# Designing a minibinder for a DUF4160 domain-containing protein

The target was a bacterial DUF4160 domain-containing protein.

Target sequence: MPKYYEYKIAGYYLYFTSHCTIEAMHVHASDRHLTESGSAKFFVKGNGDTVVQNRGILTDREISKIQAFIRMNYQEMYLAWAAYSDNSFYRG

Starting binder sequence: SRRLRRKLRRAGFSKRDARKAIREFRIVMAYQARIMRRAEEAGLDDDDERVVRAMLSRKLLKRELKKHGGSLKTYLRLRRFAEDQLKAAQ

Computed backbone of the complex, before any changes:
Amino acid sequence: MPKYYEYKIAGYYLYFTSHCTIEAMHVHASDRHLTESGSAKFFVKGNGDTVVQNRGILTDREISKIQAFIRMNYQEMYLAWAAYSDNSFYRG
Amino acid sequence: SRRLRRKLRRAGFSKRDARKAIREFRIVMAYQARIMRRAEEAGLDDDDERVVRAMLSRKLLKRELKKHGGSLKTYLRLRRFAEDQLKAAQ
């Protein structure tokens, strides 16, 4: 899975899924061990709000920090996501 | 990024402008990553006022784009494209 940044947010890398054809815009947070149980998954809405599908090993504070980062940066994140998928923002 | 370029062309970017916008996006991404790395080295939180100001500064961003032959105008057009996609999604 390609990283969004070569840099961590709240102690975690943010990853996109390559060639996603099924799911709306989402991002994974992991410390490099991209296991389903260890990774958080965030669906990203069109206003930058997120729905946490899985929190993985992340604390509530870490989740909140990543959600705040996404709210501030979701337009740029969409541009990166749009390179991998034709699917749009999460609608509910 | 053939997929993103296609989307920009459909939105009215010329072939040249779409290529330029994608290159400028990569410059901005690298710049933002450097800000966050320097903040970490300095012991600053991601939400520190200095970090947020650097991330959002049009003046600093324009300077960085100009160093690499880009322009703030073309990058802001790309940001508007993303914003328009947001409005269409709601």
């Amino acid at each position: 899975m390609p990283k969004y940044y070569e840099y961590k947010i709240a102690g975690y890398y943010l990853y996109f899924t390559s060639h996603c054809t099924i799911e709306a815009m989402h991002v994974h947070a992991s410390d490099r061990h991209l296991t389903e149980s260890g990774s958080a998954k965030f669906f990203v809405k069109g206003n930058g709000d997120t729905v946490v599908q899985n929190r993985g090993i992340l604390t509530d504070r870490e989740i909140s920090k990543i959600q705040a980062f996404i709210r501030m940066n979701y337009q740029e994140m969409y541009l990166a996501w749009a390179a991998y998928s034709d699917n749009s923002f999460y609608r509910g | 990024s053939r997929r993103l370029r296609r989307k920009l062309r459909r939105a009215g970017f010329s072939k040249r402008d779409a290529r330029k916008a994608i290159r400028e996006f990569r410059i901005v991404m690298a710049y933002q990553a450097r800000i966050m790395r320097r903040a970490e080295e300095a012991g600053l939180d991601d939400d520190d006022e200095r970090v947020v100001r650097a991330m959002l500064s049009r003046k600093l961003l324009k300077r960085e784009l100009k160093k690499h032959g880009g322009s703030l105008k073309t990058y802001l057009r790309l940001r508007r494209f993303a914003e328009d996609q947001l409005k269409a999604a709601q």

Every structure and binding outcome described here was predicted by computation, not measured.

## Trial 1: R3A+K7A+D46P

Binder R3 and K7, in helix 1, both formed salt bridges with target D86. K7 also hydrogen-bonded to the target backbone at A82 and S85, as binder loop residue D46 did at A10.

For this variant, predicted affinity declined sharply, and the starting sequence remained the working design. The binder could not be placed reliably. Alanine has no charge and proline's ring offers no hydrogen bonds, so lost polar contacts were a plausible cause.

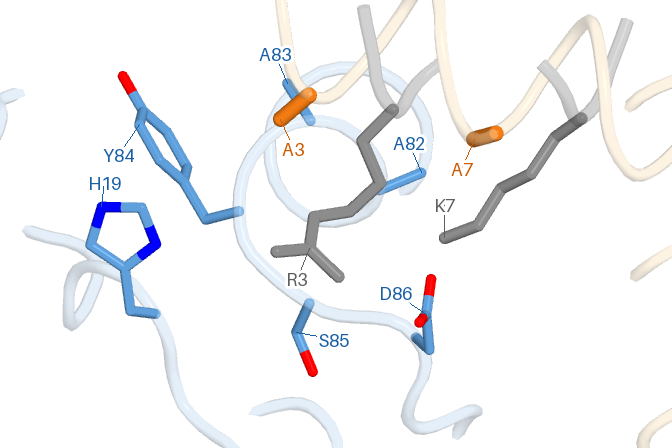
R3A and K7A, overlaid on the earlier pose near target A82, S85 and D86, with old side chains gray, new ones orange and target residues blue. The close-ups each come from a single predicted structure, whose polar contacts are dashed; the text counts only contacts that most of the models share.

## Trial 2: K7A+E83F+L86M

Binder K7 paired with target D86. In helix 5, binder E83 grazed target Q75, while binder L86 lay against target G46, Y74, Q75 and F89.

The predicted change in binding was a large decrease, and the swaps were dropped. No dependable pose emerged. K7A had now appeared in two steep losses, casting suspicion on the missing lysine without isolating it.

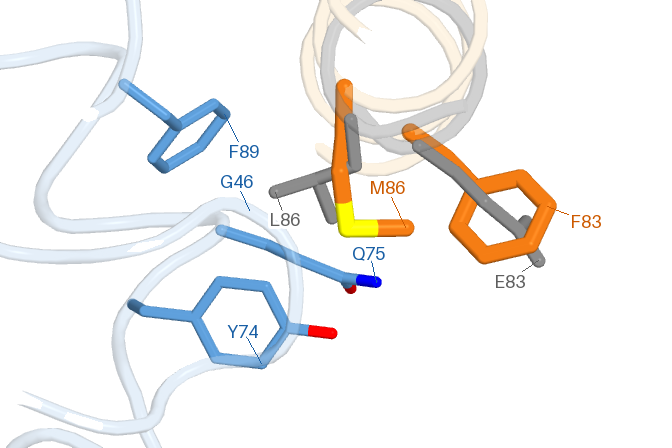
L86M and E83F beside target G46, Y74, Q75 and F89.

## Trial 3: R37I+L78W+Q85W

Binder R37, in helix 2, only brushed target Y7. In helix 5, binder L78 rested on target L79, and binder Q85 on target Y78.

The variant lost much of its predicted affinity and was discarded. Its position on the target was uncertain. Two tryptophans may have overcrowded one face of helix 5, although R37I could also have contributed.

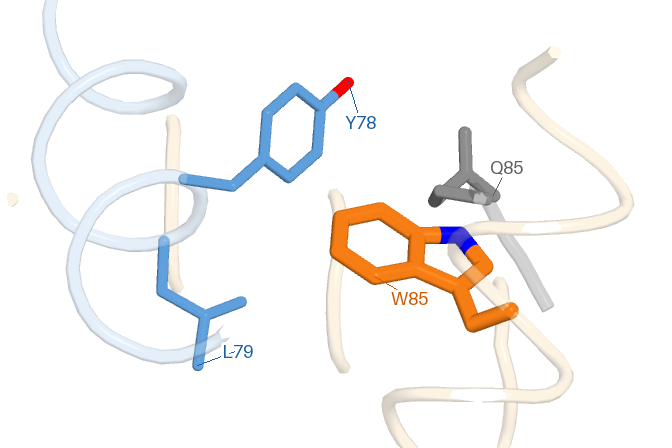
Q85W beside target Y78 and L79.

## Trial 4: R3K+Q32M+R79L

Binder R3 lay along target A83 through D86, and binder Q32, in helix 2, touched target Y5. In helix 5, binder R79 hydrogen-bonded to target Q75 and formed a salt bridge with target E76.

Against the working design, predicted binding was stronger, and all three swaps were carried forward. Binder K3 still touched target D86, and binder M32 made a backbone hydrogen bond with target Y5. Binder L79 settled against target Q75 and E76, with a backbone hydrogen bond to Q75. Nearby, binder A82 reached target Y78, and binder E83 gained hydrogen bonds to target Y74 and Q75.

A better-seated helix 5 may have outweighed the lost arginine salt bridges and binder K7's lost bonds to the target backbone. No single swap could be credited.

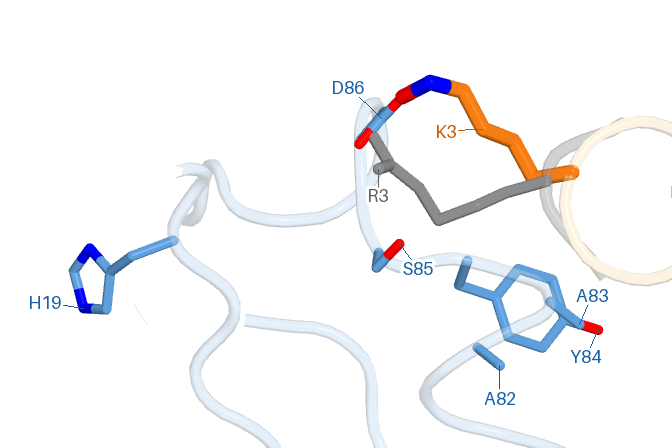
R3K beside target A83, Y84, S85 and D86.

## Trial 5: R58T+F81W+E83A

Binder R58, in helix 4, had no lasting target contact. In helix 5, binder F81 skimmed target Y78 and L79, and binder E83 hydrogen-bonded to target Y74 and Q75.

According to the prediction, these swaps made the binder worse at holding the target, and they were dropped. Binder W81 met target Y78 and L79 more fully, but A83 could not keep the glutamate's hydrogen bonds. Binder L79 also lost its backbone bond to target Q75. Those polar losses may have outweighed the added packing.

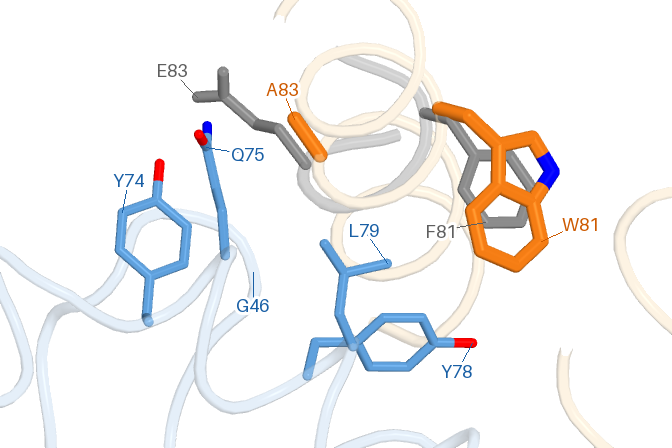
E83A and F81W beside target Y74, Q75, Y78 and L79.

## Trial 6: F13W+F81W+K87R

Binder loop residue F13 made no consistent target contact. In helix 5, binder F81 lightly touched target Y78 and L79, and binder K87 lay against target G46.

This combination probably improved binding, going by the prediction, and became the working design. Binder W13 stayed out of contact, R87 kept the contact with target G46, and W81 again pressed against target Y78 and L79. Binder K3 and K7 gained hydrogen bonds to the target backbone at Y84 and A82, respectively. Meanwhile, binder D47 lost a salt bridge with target K65, and binder L79 its backbone bond to target Q75.

Tryptophan's broad ring plausibly suited the hydrophobic patch, a benefit that its companion swaps could have masked in trial 5.

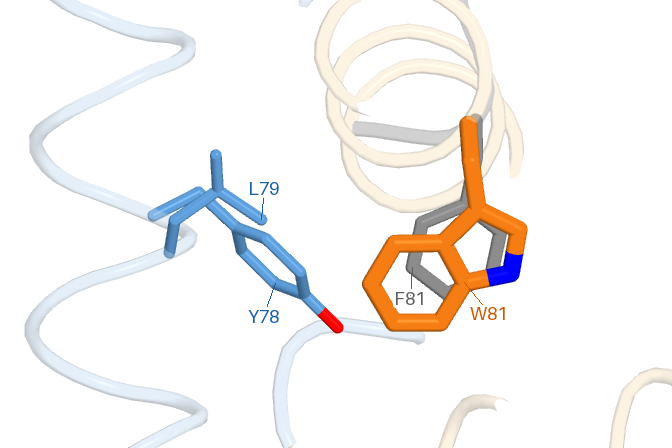
F81W beside target Y78 and L79.

## Trial 7: K3Y+D47W+Q85W

Binder K3 formed a salt bridge with target D86 and bonded to the backbone of target Y84. Binder loop residue D47 grazed target K65, and binder Q85 rested on target Y78.

For this variant, predicted affinity fell steeply, and the swaps were rejected. No trustworthy pose was found. Replacing polar side chains with aromatic rings may have cost both charge pairing and fit. Q85W had also appeared in trial 3, again with other swaps.

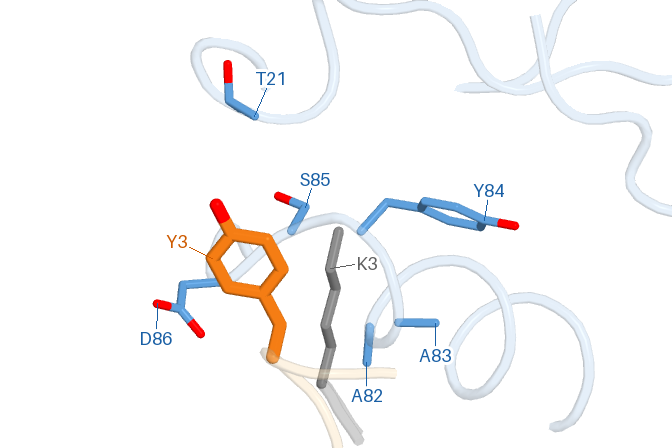
K3Y beside target A83, Y84, S85 and D86.

## Trial 8: K7F+F25W+L56W

Binder K7 hydrogen-bonded to the target backbone at A82, S85 and N87. Binder F25, in helix 2, sat against target E76, L79 and A80, and binder L56, in helix 3, against target M72.

The computed change in binding was a large decrease, so the working design stood. The variant had no reliable placement. Phenylalanine cannot donate lysine's hydrogen bonds, and the tryptophans may have been too large for sites already occupied.

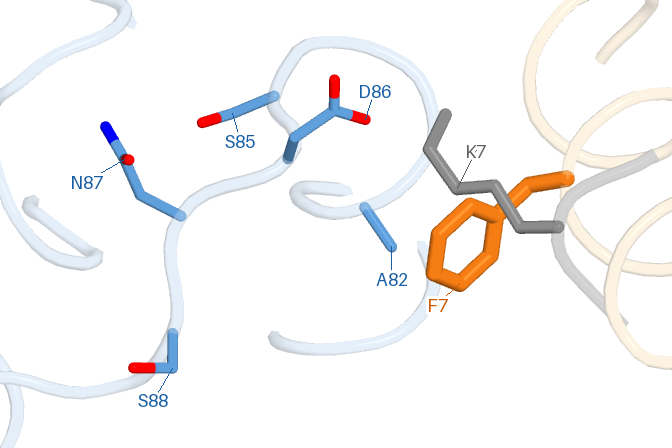
K7F beside target A82, S85, D86, N87 and S88.

## Trial 9: K7L+M36F+D46N

Binder K7 held the target backbone around S85, and binder M36, in helix 2, touched target Y7. Binder D46 lay against target I9 and bonded to the backbone of target A10.

The variant lost a great deal of predicted affinity and was set aside. Binder F36 reached target Y5, Y7, I9 and F69, and binder N46 bonded to the backbone of target K8. However, binder L7 scarcely reached target A82, and binder K3 lost its bonds to target Y84 and D86. Wider packing at helix 2 apparently could not make up for a loosened helix 1.

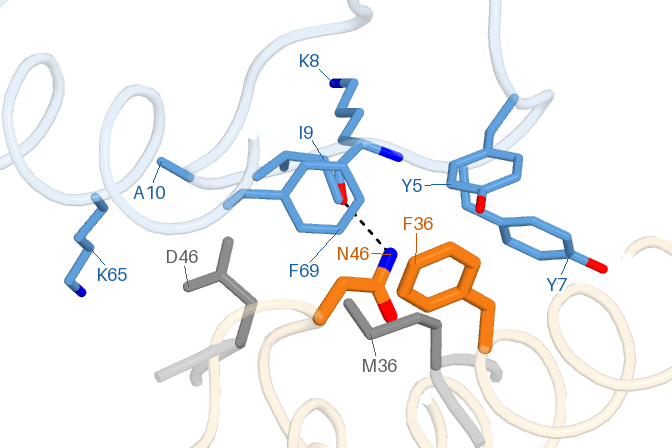
M36F and D46N among target Y5, Y7, K8, I9, A10 and F69.

## Trial 10: K3E+K7A+E83M

Binder K3 and K7 gripped the target loop around D86, while binder E83 hydrogen-bonded to target Y74 and Q75.

Compared with the working design, modelled binding was weaker, and nothing was kept. The binder adopted a different pose in which none of the new residues held a target contact. Glutamate at binder position 3 would be expected to repel target D86, and the other swaps removed hydrogen-bonding groups.

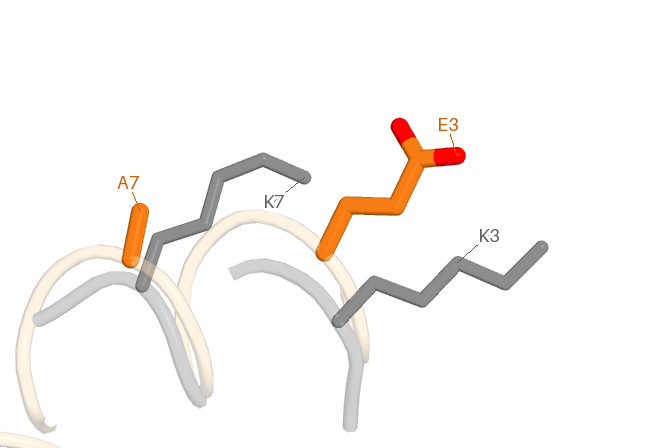
K3E and K7A, with the old binder overlaid on the variant's pose and no target residue near enough to draw.

## Trial 11: Q85Y+L86F+R87S

Near the end of helix 5, binder Q85 touched target Y78, binder L86 lay against target M25, Y74 and Y78, and binder R87 met target G46.

According to the prediction, the swaps left the binder worse at holding the target, and they were dropped. The pose shifted, and binder F86 spread across target Y78, W81, A82 and the loop from D86 to F89. Binder Y85 and S87 made only glancing contacts, and binder K3 lost its salt bridge with target D86. Accommodating the new rings may have displaced the binder.

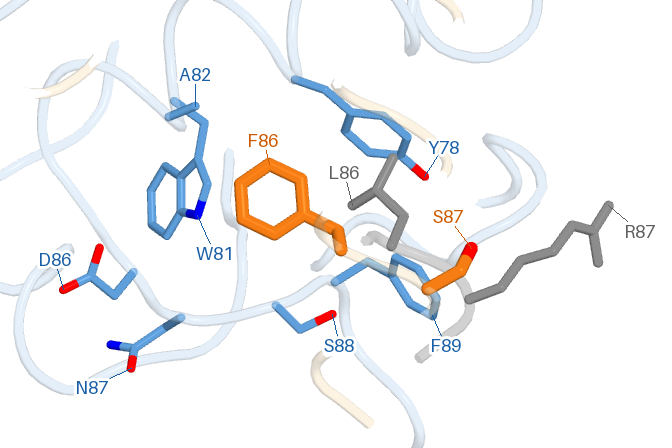
L86F and R87S near target Y78, W81, S88 and F89.

## Trial 12: S1N+D46L+L78F

Binder S1, at the chain's start, grazed target A83. Binder D46 contacted target I9 and the backbone of A10, and binder L78 rested on target L79.

These swaps probably impaired binding, by the prediction, and were not kept. The pose changed, leaving all three new residues without stable target contacts. Leucine's side chain cannot replace aspartate's hydrogen bond, but the contacts did not reveal which swap moved the binder.

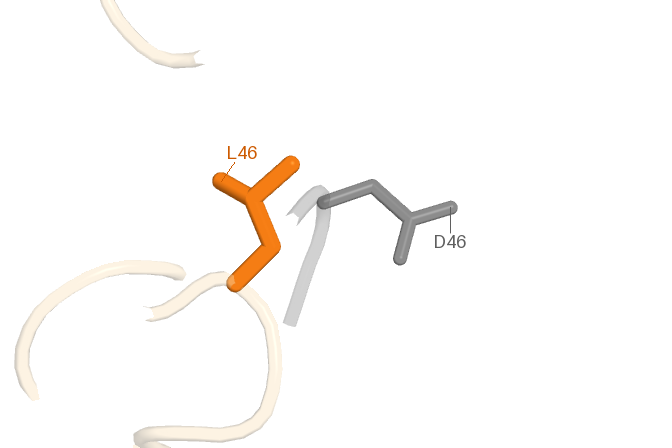
D46L, with the old binder overlaid on the variant's pose and no target residue within drawing range.

## Trial 13: V52K+L79V+Q90L

Binder V52, in helix 3, brushed target M72. Binder L79 lay against target Q75 and E76, and the binder's terminal Q90 against target K45 and G46.

For this variant, predicted affinity dropped greatly, and the working design was retained. With no credible pose, the cause was unclear. Lysine may have put a charge in a nonpolar spot, and valine is shorter than leucine and less suited to helices.

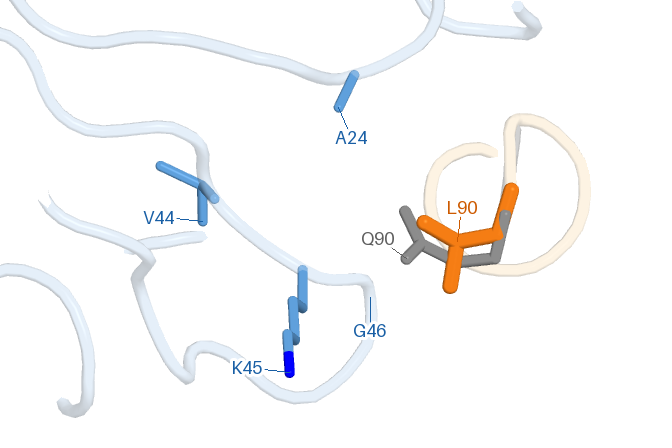
Q90L, overlaid on the earlier pose near target V44, K45 and G46.

## Trial 14: K66R

Binder K66, in helix 4, had no persistent contact with the target.

Essentially no change in binding was predicted, and the swap was not adopted. R66 likewise stayed out of contact. Exchanging one positive side chain for another outside the interface presumably altered little.

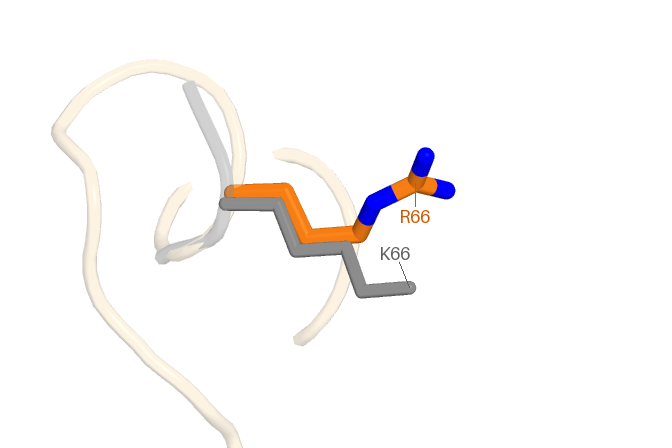
K66R, with no target residue close enough to show.

## Trial 15: M29Q+L86E+A88Y

Binder M29, in helix 2, rested on target Y5. In helix 5, binder L86 touched target M25, Y74 and Y78, while binder A88 had no regular partner.

The variant lost predicted affinity and was discarded. Binder Q29 only skimmed target Y4 and E76, binder E86 lay against target G46, and binder Y88 grazed target R91. Binder K3 also lost its bond to the backbone of target Y84. Polar replacements may have suited the target's aromatic surfaces poorly.

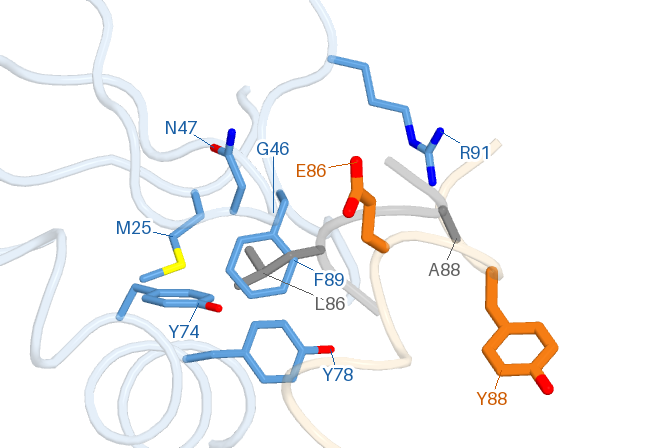
L86E and A88Y near target M25, G46, Y74, Y78 and R91.

## Trial 16: L86G

Binder L86 sat against target M25, Y74 and Y78, and this swap removed its side chain entirely.

Against the working design, predicted binding was stronger, and L86G was carried forward. Binder G86 hardly touched target G46 and F89, but binder A89 now rested on target F89, and binder Q90 bonded to the backbone of target G46. Binder K7 gained a salt bridge with target D86, although helix 1 lost some other contacts, including K3's bond to the backbone of target Y84.

Here the gain belonged to one swap. Removing bulk, or adding flexibility, probably let the binder's tail settle onto the target. That reading fitted the losses with methionine, phenylalanine and glutamate here, though each came with other swaps.

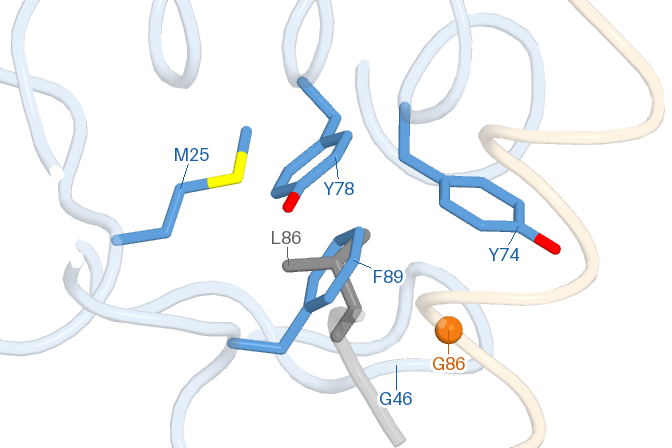
L86G beside target M25, G46, Y74, Y78 and F89.

## Trial 17: K3A+F25Y+L79E

Binder K3 formed a salt bridge with target D86. Binder F25 lay against target E76, L79 and A80, and binder L79 against target Q75 and E76.

According to the prediction, the binder became worse at holding the target, and the swaps were dropped. Binder Y25 kept its packing and added hydrogen bonds to the target backbone at E76 and A80. However, binder A3 touched only target A83, and binder E79 only target Q75. The lost salt bridge and repulsion from target E76 may have outweighed the new bonds.

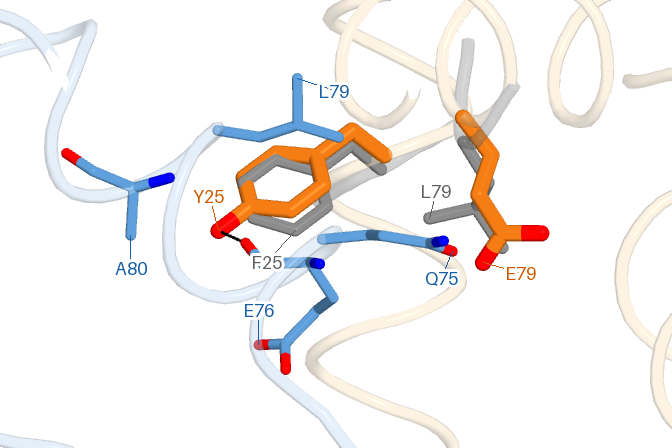
F25Y and L79E beside target Q75, E76, L79 and A80.

## The design with R3K+F13W+Q32M+R79L+F81W+L86G+K87R

The best design combined the swaps of trials 4, 6 and 16. It was predicted to bind far better than the start, with a confidently modelled interface.

Final binder sequence: SRKLRRKLRRAGWSKRDARKAIREFRIVMAYMARIMRRAEEAGLDDDDERVVRAMLSRKLLKRELKKHGGSLKTYLRLLRWAEDQGRAAQ

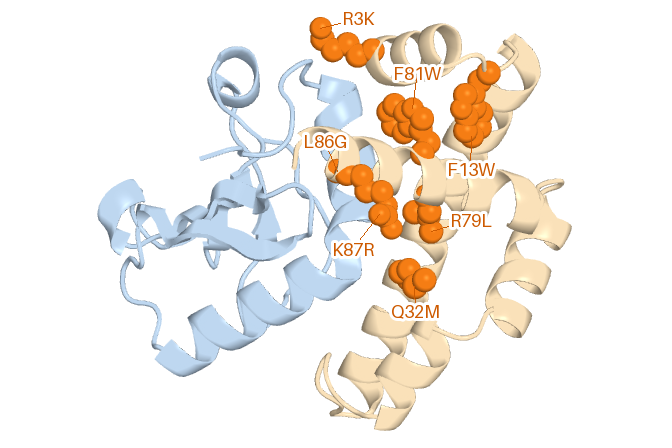
The whole final complex, with the target pale blue, the binder pale orange and side chains that differ from the start as orange spheres.

## What this target wants from a binder

The predictions favored positive, hydrogen-bonding side chains at binder positions 3 and 7, facing target D86 and the nearby backbone. Lysine served at both. Every variant that removed either charge fared worse, although each carried other swaps too.

Along target Q75 to A80, they favored nonpolar packing from binder F25, L78, L79, W81 and A82, edged by polar Y75, E83 and Q85. Binder M29, M36 and M55 covered target Y5 and Y7, while binder D46 met target I9 and binder D47 paired with target K65. At the tail, they preferred glycine at binder position 86, with binder A89 reaching target F89 and R91, and binder Q90 reaching target G46.

The predictions disfavored combinations that put acidic residues opposite target D86 or E76, replaced binder D46, or introduced aromatic bulk at binder positions 78, 85 or 86. Extra contacts at one site were not enough to raise predicted affinity when the binder also gave up a charge in helix 1.